An arginine on one of the target's helices lay at the centre of this site, offering both a positive charge and a long flank for other side chains to lean on. The target was a YlxR domain-containing protein from Lachnospiraceae, and the binder a nanobody, numbered sequentially rather than by an antibody scheme. All structures and outcomes here were computed from models of the interface, not measured.

Target sequence: MAKKIPMRQCIGCGEMKSKKEMIRVLRTDEQGIILDATGRKNGRGAYICPDPECMRKARKSRGLDRAFKMPVPDEIYDSLTKEIEVFE

Starting nanobody: DVQLVESGGGLVQPGGSLRLSCAYSGSDEDIVAMDWYRQAPGKERELVAGIFTGGGTGADSTNYADSVKGRFTISRDSAKNTVYLQMNSLKPEDTAVYYCNAMVAEEDYIDAYWGQGTQVTVSS

Structure prediction before any mutation:
Amino acid sequence: MAKKIPMRQCIGCGEMKSKKEMIRVLRTDEQGIILDATGRKNGRGAYICPDPECMRKARKSRGLDRAFKMPVPDEIYDSLTKEIEVFE
Amino acid sequence: DVQLVESGGGLVQPGGSLRLSCAYSGSDEDIVAMDWYRQAPGKERELVAGIFTGGGTGADSTNYADSVKGRFTISRDSAKNTVYLQMNSLKPEDTAVYYCNAMVAEEDYIDAYWGQGTQVTVSS
Repeated sequence: MAKKIPMRQCIGCGEMKSKKEMIRVLRTDEQGIILDATGRKNGRGAYICPDPECMRKARKSRGLDRAFKMPVPDEIYDSLTKEIEVFE
Repeated sequence: DVQLVESGGGLVQPGGSLRLSCAYSGSDEDIVAMDWYRQAPGKERELVAGIFTGGGTGADSTNYADSVKGRFTISRDSAKNTVYLQMNSLKPEDTAVYYCNAMVAEEDYIDAYWGQGTQVTVSS
């Protein structure tokens, strides 16, 4: 059977895209909420486009709070947005 | 898998009200959030309202797009497996297909399920 590329929803814009097109966002016990550019870290991940505007949208919609079922401070959203801005 | 069925759309005059329903069913799934999105012709899909349990007290948390705050209310009746969107003071710019979306926790990722959509048209 033909292989399907897994599709995930961007927590910012809501669009369905392949995992390869997006950055994985993880909630971890020790490091809090981080970006996992490698896709290899353990844990449950949400996905976001590599576009800072999508993280700004997620901040307004509380996309991470919804995905992880916990309050996520605005400071975390701002920090992650800055990390995405430096992606080449 | 989760299945979502929207209902309650229709044609309404400006200033009117509609109540959208999203009935959800499927196997034993960990639904972490339910959202309403909308898409008008020629526009990008946008989040309208969301509801989730995760505010630390067991009570539902809600969020809304700025364009609908004060006019739309999202709510959930878990006994009926249904999420509602009460839309008041409707405006022509609210015209769109409204989609129900569920976020489901899997072991290693968050999955998404979508309904087929229900049309809302606000016109005189």

That arginine was the target's R66, paired with the binder's D35. The binder's CDR2 met the target's D65 to M70 stretch, while CDR3 ran along its R44 and G45 toward R8 and Q9. Each round altered the working design, the best nanobody so far.

## Round 1: CDR2 and CDR3

The swaps were F to D at position 52, Y to V at 109 and A to G at 112. The old residues rested, respectively, on target D65 and R66, on R8, and on Q9 and M16. The variant was predicted to perform far worse than the starting design and was dropped. It found no reliable pose, perhaps because two aromatic surfaces vanished together.

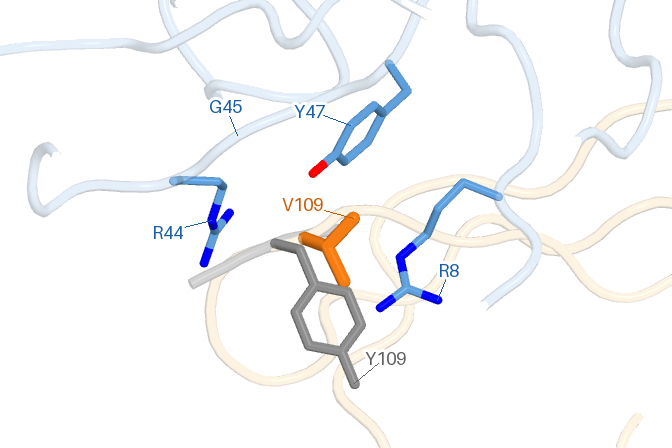
Y to V at 109 near target R8, R44, G45 and Y47, with the old side chain gray, the new orange and the target's residues blue. Each close-up shows one of several predicted models, with close polar atoms joined by dashes; the text follows the consensus of the predictions, so the two can differ.

## Round 2: Positions 54 and 111

G to S at position 54 accompanied D to N at 111. The glycine's backbone hydrogen-bonded to target M70; the aspartate had no steady partner. Predicted affinity turned out far lower, and the pair was discarded. No dependable pose emerged to explain why.

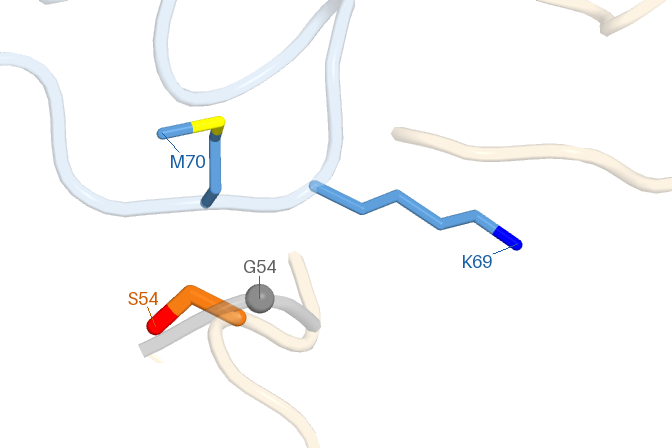
G to S at 54 beside target K69 and M70.

## Round 3: CDR1 and CDR3

The swaps were V to S at position 32, A to S at 33, M to L at 103 and D to N at 111. The first three had touched target K69, R66 and A67, respectively. Modelled affinity improved, and this became the working design. Binder S32 hydrogen-bonded to the target's A67 backbone, S33 stayed against R66, and L103 covered both residues; N111 remained unpartnered. A closer fit around the helix plausibly helped, though no swap could be credited alone.

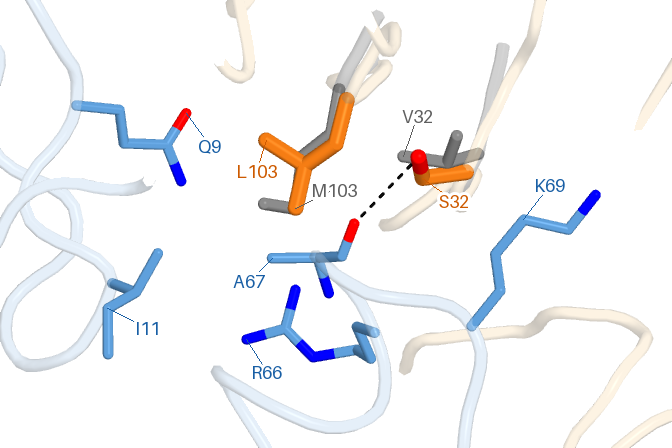
V to S at 32 and M to L at 103 near target R66, A67 and K69.

## Round 4: Position 54

G to S at position 54 came alone, replacing a glycine that now only grazed target K69, M70 and P71. The variant performed better in prediction and was kept. Serine itself made little contact, but binder G55 gained a backbone hydrogen bond with target K69, and binder F52 reached M70. The benefit probably came through loop shape and depended on context, given round 2.

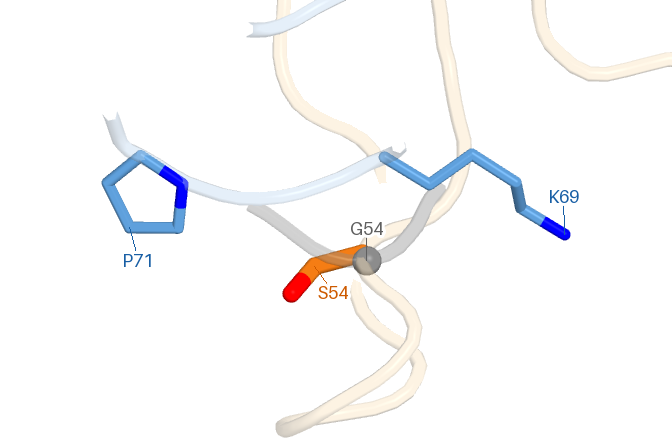
G to S at 54 beside target K69 and P71.

## Round 5: Positions 50, 55 and 108

The swaps were G to R at position 50, G to N at 55 and D to E at 108. The glycines had brushed target R66 and bonded to K69, respectively; the aspartate's backbone bonded to R24 and G45. Computed affinity fell steeply, so the working design stood. The new arginine sat close to target R66, suggesting charge repulsion, and the bonds to target K69, R24 and A67 disappeared.

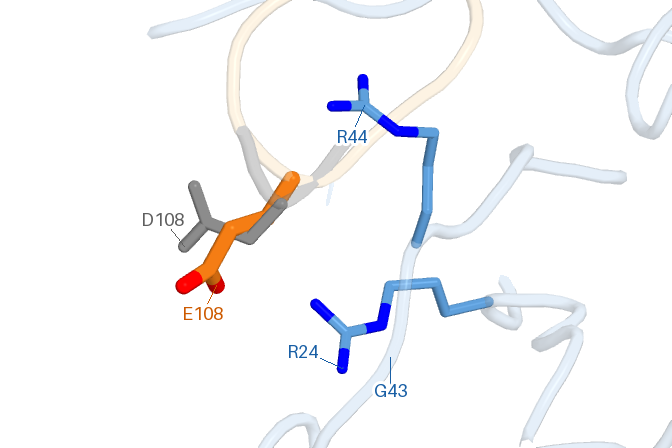
D to E at 108 near target R24, G43 and R44.

## Round 6: Positions 33 and 54

S to A at position 33 and S to G at 54 restored starting residues, replacing serines that leaned on target R66 and skimmed K69 and P71, respectively. Expected affinity was sharply reduced, no convincing pose formed, and the variant was dropped. Only A33 distinguished it from the round 3 design, suggesting that serine mattered there in this background.

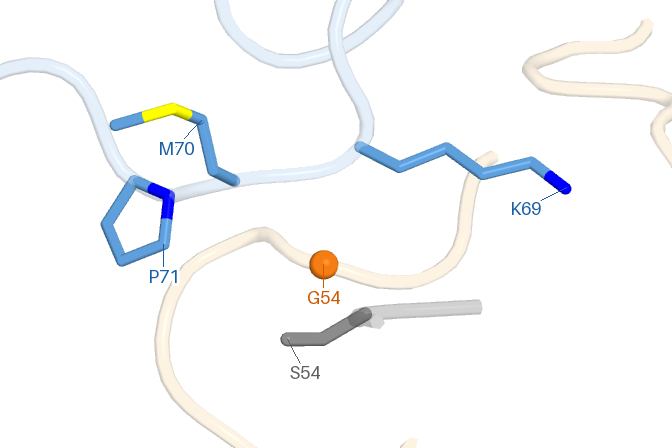
S to G at 54 near target K69, M70 and P71.

## Round 7: All three loops

The swaps were S to Q at position 33, T to D at 53, S to Q at 54 and L to N at 103. Binder S33 and L103 had flanked target R66, while the other two grazed K69. The variant was predicted to perform far worse and was set aside without a settled pose. Crowding at 33 or lost nonpolar contact at 103 may have contributed.

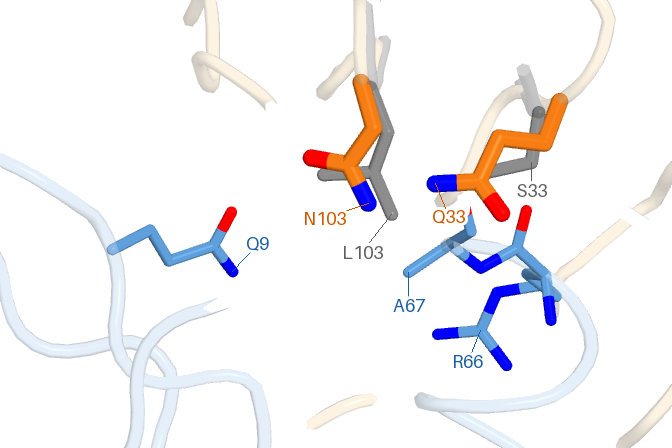
L to N at 103 and S to Q at 33 near target Q9, R66 and A67.

## Round 8: Positions 107 and 112

E to G at position 107 joined A to G at 112. The glutamate had skimmed target R44, and the alanine rested on Q9. Predicted affinity turned out higher, and both swaps were kept. Binder G107 took over a backbone hydrogen bond to target R44 from its neighbour E106. Binder D30 formed a salt bridge with R44, and binder W114 bonded to target G14. The glycines may have let CDR3 settle more closely.

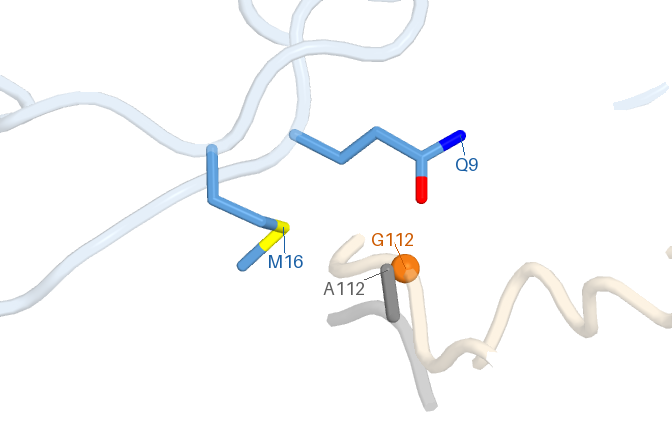
A to G at 112 beside target Q9 and M16.

## Round 9: Positions 54, 109 and 112

The swaps were S to F at position 54, Y to L at 109 and G to K at 112. The tyrosine lay against target R8; the others lightly touched K69 (from 54) and Q9 and M16 (from 112). Modelled affinity dropped greatly, and the variant, lacking a reliable pose, was discarded. Lysine may have been too large for position 112.

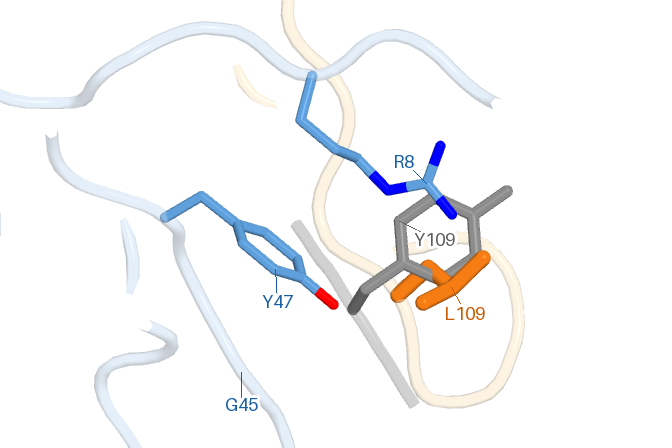
Y to L at 109, overlaid on the earlier design's pose, near target R8, G45 and Y47.

## Round 10: Position 35

D to I at position 35 replaced the aspartate that formed a salt bridge with target R66. The variant performed far worse in prediction and was dropped. Isoleucine touched target S61 and R66 but could not balance the arginine's charge, and salt bridges to target R44 and K57 also vanished. This lone swap argued that nonpolar contact could not replace the charge pair.

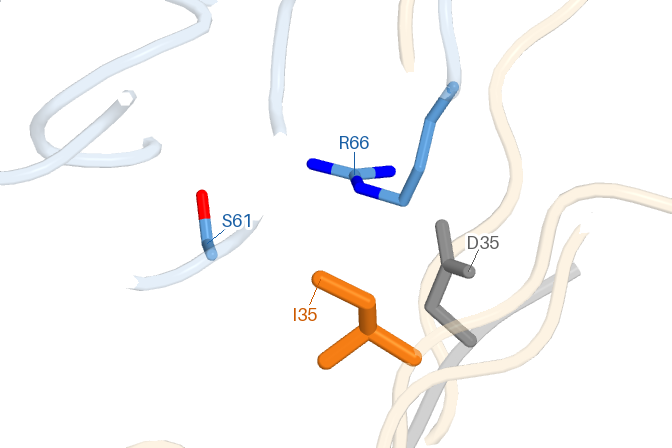
D to I at 35 beside target S61 and R66.

## Round 11: Positions 50, 108 and 112

The swaps were G to F at position 50, D to G at 108 and G to A at 112. The old residues had, in turn, brushed target R66, bonded through backbone to R24 and G45, and skimmed Q9 and M16. Computed affinity turned out much lower, leaving the working design unchanged. The phenylalanine pressed on target R62 and R66, while hydrogen bonds to target S61 and R24 were lost. As in round 5, bulk at 50 may have displaced neighbouring contacts.

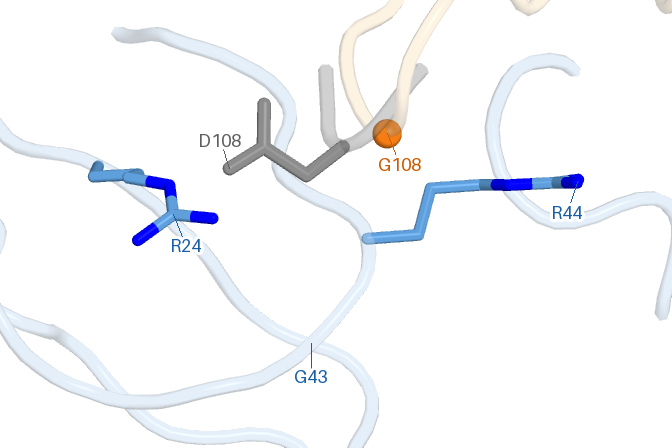
D to G at 108 near target R24, G43 and R44.

## Round 12: Positions 29, 34 and 55

The swaps were E to D at position 29, M to L at 34 and G to I at 55. Only the glycine had a steady partner, the backbone of target K69. Expected affinity improved, and all three were carried forward. Isoleucine kept that bond and added packing against K69, a plausible gain given lysine's long hydrocarbon stem. The other swaps made no steady contact but could have acted indirectly.

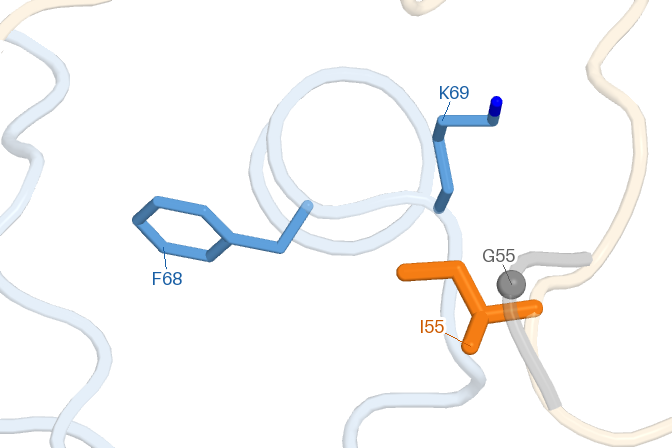
G to I at 55 beside target F68 and K69.

## Round 13: Aromatics in CDR3

The swaps were L to F at position 103, Y to F at 109, N to Y at 111 and Y to F at 113. The leucine covered target R66 and A67, and the tyrosines met R8 and, faintly, Q9. The asparagine now hydrogen-bonded to the target backbone at M7 and Q9. The variant was predicted to perform worse and was not kept. Binder F103 additionally reached target Q9 and I11, but F109 left R8 for Y47 and Y111 lost the hydrogen bonds. Extra packing apparently did not compensate.

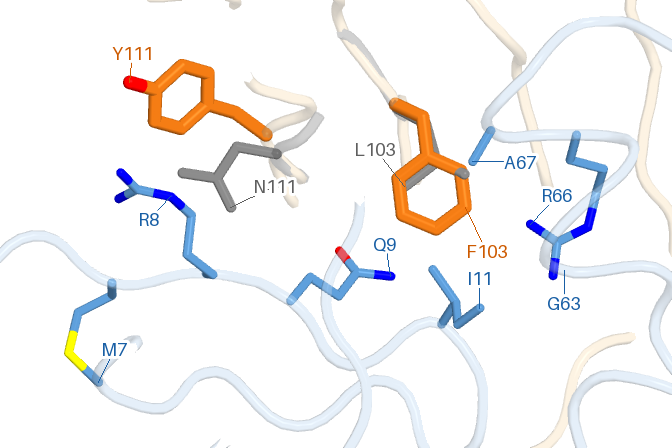
L to F at 103 and N to Y at 111 near target M7, R8, Q9, I11, R66 and A67.

## Round 14: Positions 52, 54 and 111

The swaps were F to Y at position 52, S to D at 54 and N to D at 111. The phenylalanine covered target D65, R66, K69 and M70, the serine grazed K69 and P71, and the asparagine bonded to M7 and Q9. Predicted affinity was essentially unchanged, so the working design stayed. Tyrosine preserved the ring's contacts, and binder D111 traded the hydrogen bonds for a salt bridge with target R8, perhaps an even exchange.

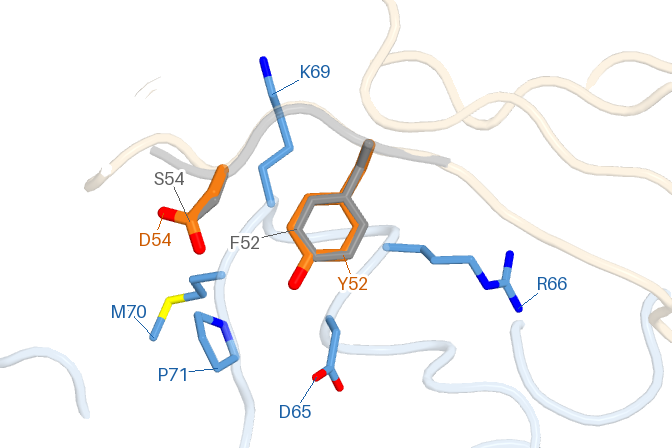
F to Y at 52 and S to D at 54 near target D65, R66, K69, M70 and P71.

## Round 15: Positions 32, 33 and 108

The swaps were S to K at position 32, S to E at 33 and D to W at 108. The serines had nestled against target R66, A67 and K69, and the aspartate's backbone paired with G45. Modelled affinity was greatly reduced, and the variant was dropped. No trustworthy pose formed, possibly because long side chains crowded the target helix.

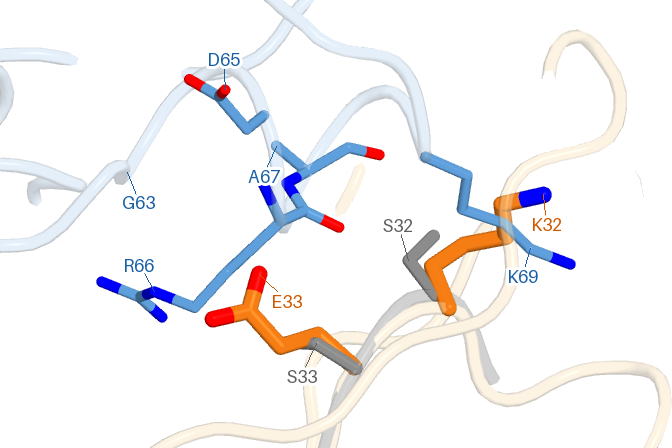
S to K at 32 and S to E at 33, overlaid on the earlier design's pose, near target R66, A67 and K69.

## Round 16: Positions 52, 103 and 111

The swaps were F to E at position 52, L to Y at 103 and N to K at 111. The first two old residues flanked target R66; the third held M7, R8 and Q9. The variant performed far worse in prediction, found no secure pose and was discarded. Glutamate near target D65 and lysine near target R8 both risked repulsion.

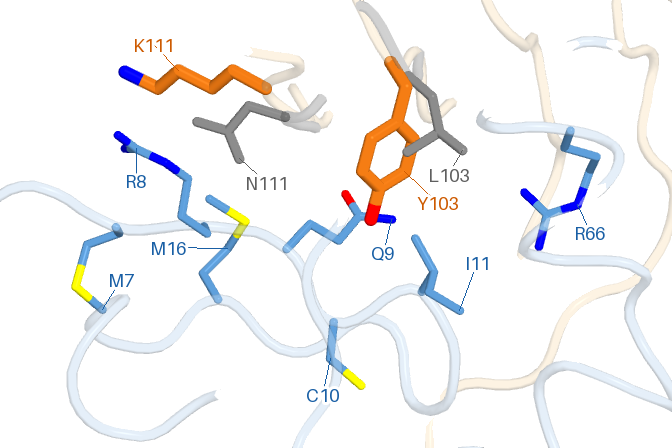
L to Y at 103 and N to K at 111, overlaid on the earlier design's pose, near target M7, R8, Q9 and R66.

## Round 17: Positions 52 and 54

F to H at position 52 came with S to R at 54. The phenylalanine spanned target D65, R66, K69 and M70, while the serine skimmed K69 and P71. Computed affinity turned out about the same, and the working design remained. Histidine kept all but the M70 contact, and arginine rested on target P71. A flat ring at 52 seemed sufficient.

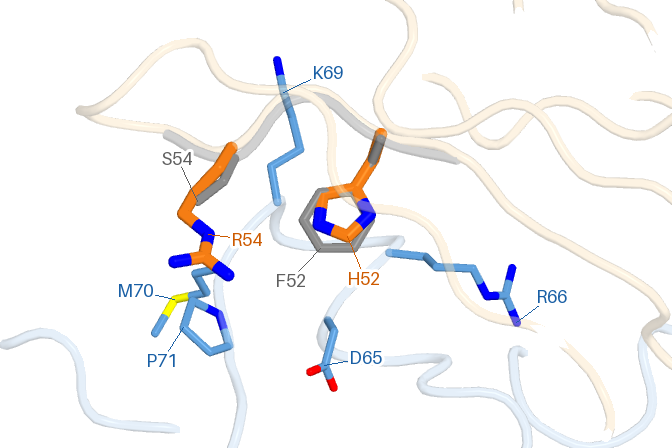
F to H at 52 and S to R at 54 near target D65, R66, K69, M70 and P71.

## Round 18: Positions 112 and 113

G to T at position 112 accompanied Y to F at 113. Both old residues lightly touched target Q9, and the glycine also M16. Expected affinity fell sharply, and the pair was rejected. Threonine hydrogen-bonded to target Q9, but binder N101 lost its own bond there, and binder N111 let go of target M7 and R8. The branched side chain probably disturbed its neighbours.

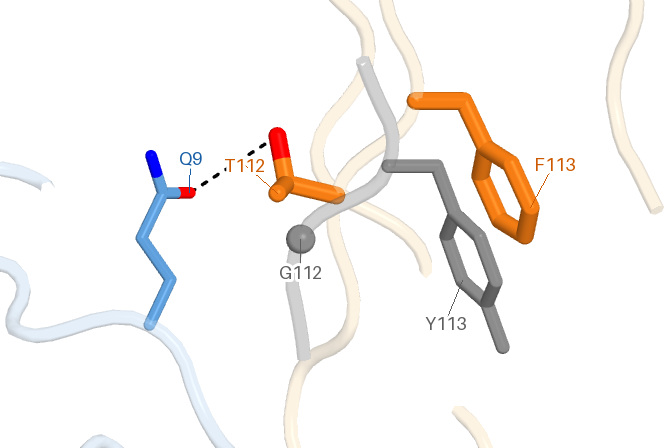
G to T at 112 and Y to F at 113 beside target Q9.

## What the target wanted

The best design came from round 12 and included the swaps of rounds 3, 4 and 8. Its interface was confidently modelled, and it was predicted to bind far better than the starting nanobody.

Final nanobody: DVQLVESGGGLVQPGGSLRLSCAYSGSDDDISSLDWYRQAPGKERELVAGIFTSIGTGADSTNYADSVKGRFTISRDSAKNTVYLQMNSLKPEDTAVYYCNALVAEGDYINGYWGQGTQVTVSS

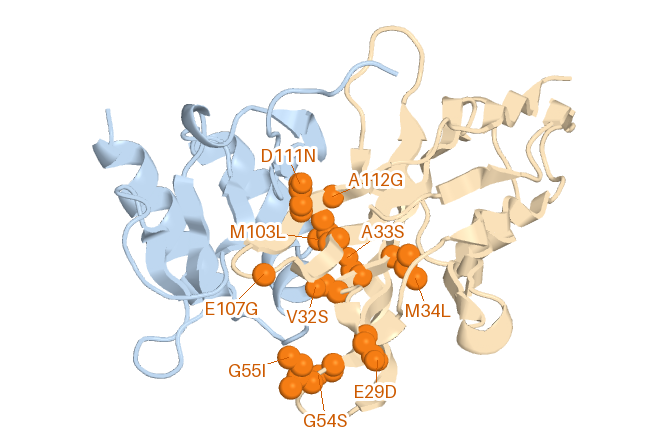
The whole final complex, with the target pale blue, the binder pale orange and side chains that differ from the start as orange spheres.

Around target R66, the predictions favored an acidic partner at binder position 35, serines at 32 and 33, leucine at 103 and a flat ring at 52. Along target K69, they favored backbone pairing with nonpolar packing from I55, while neighbouring position 54 accepted varied polar residues.

In CDR3, the preferred design used the backbone at 107, 108 and 110 to hold target R44 and G45, with Y109 against target R8 and with N101 and W114 bonded to target Q9. Position 111 suited asparagine or aspartate, and 112 glycine.

The clearest change to avoid was replacing the charge at 35 with a nonpolar side chain. Bulk at 32, 33, 50 or 112, an acid at 52 and lysine at 111 also accompanied large predicted losses, though always alongside other swaps.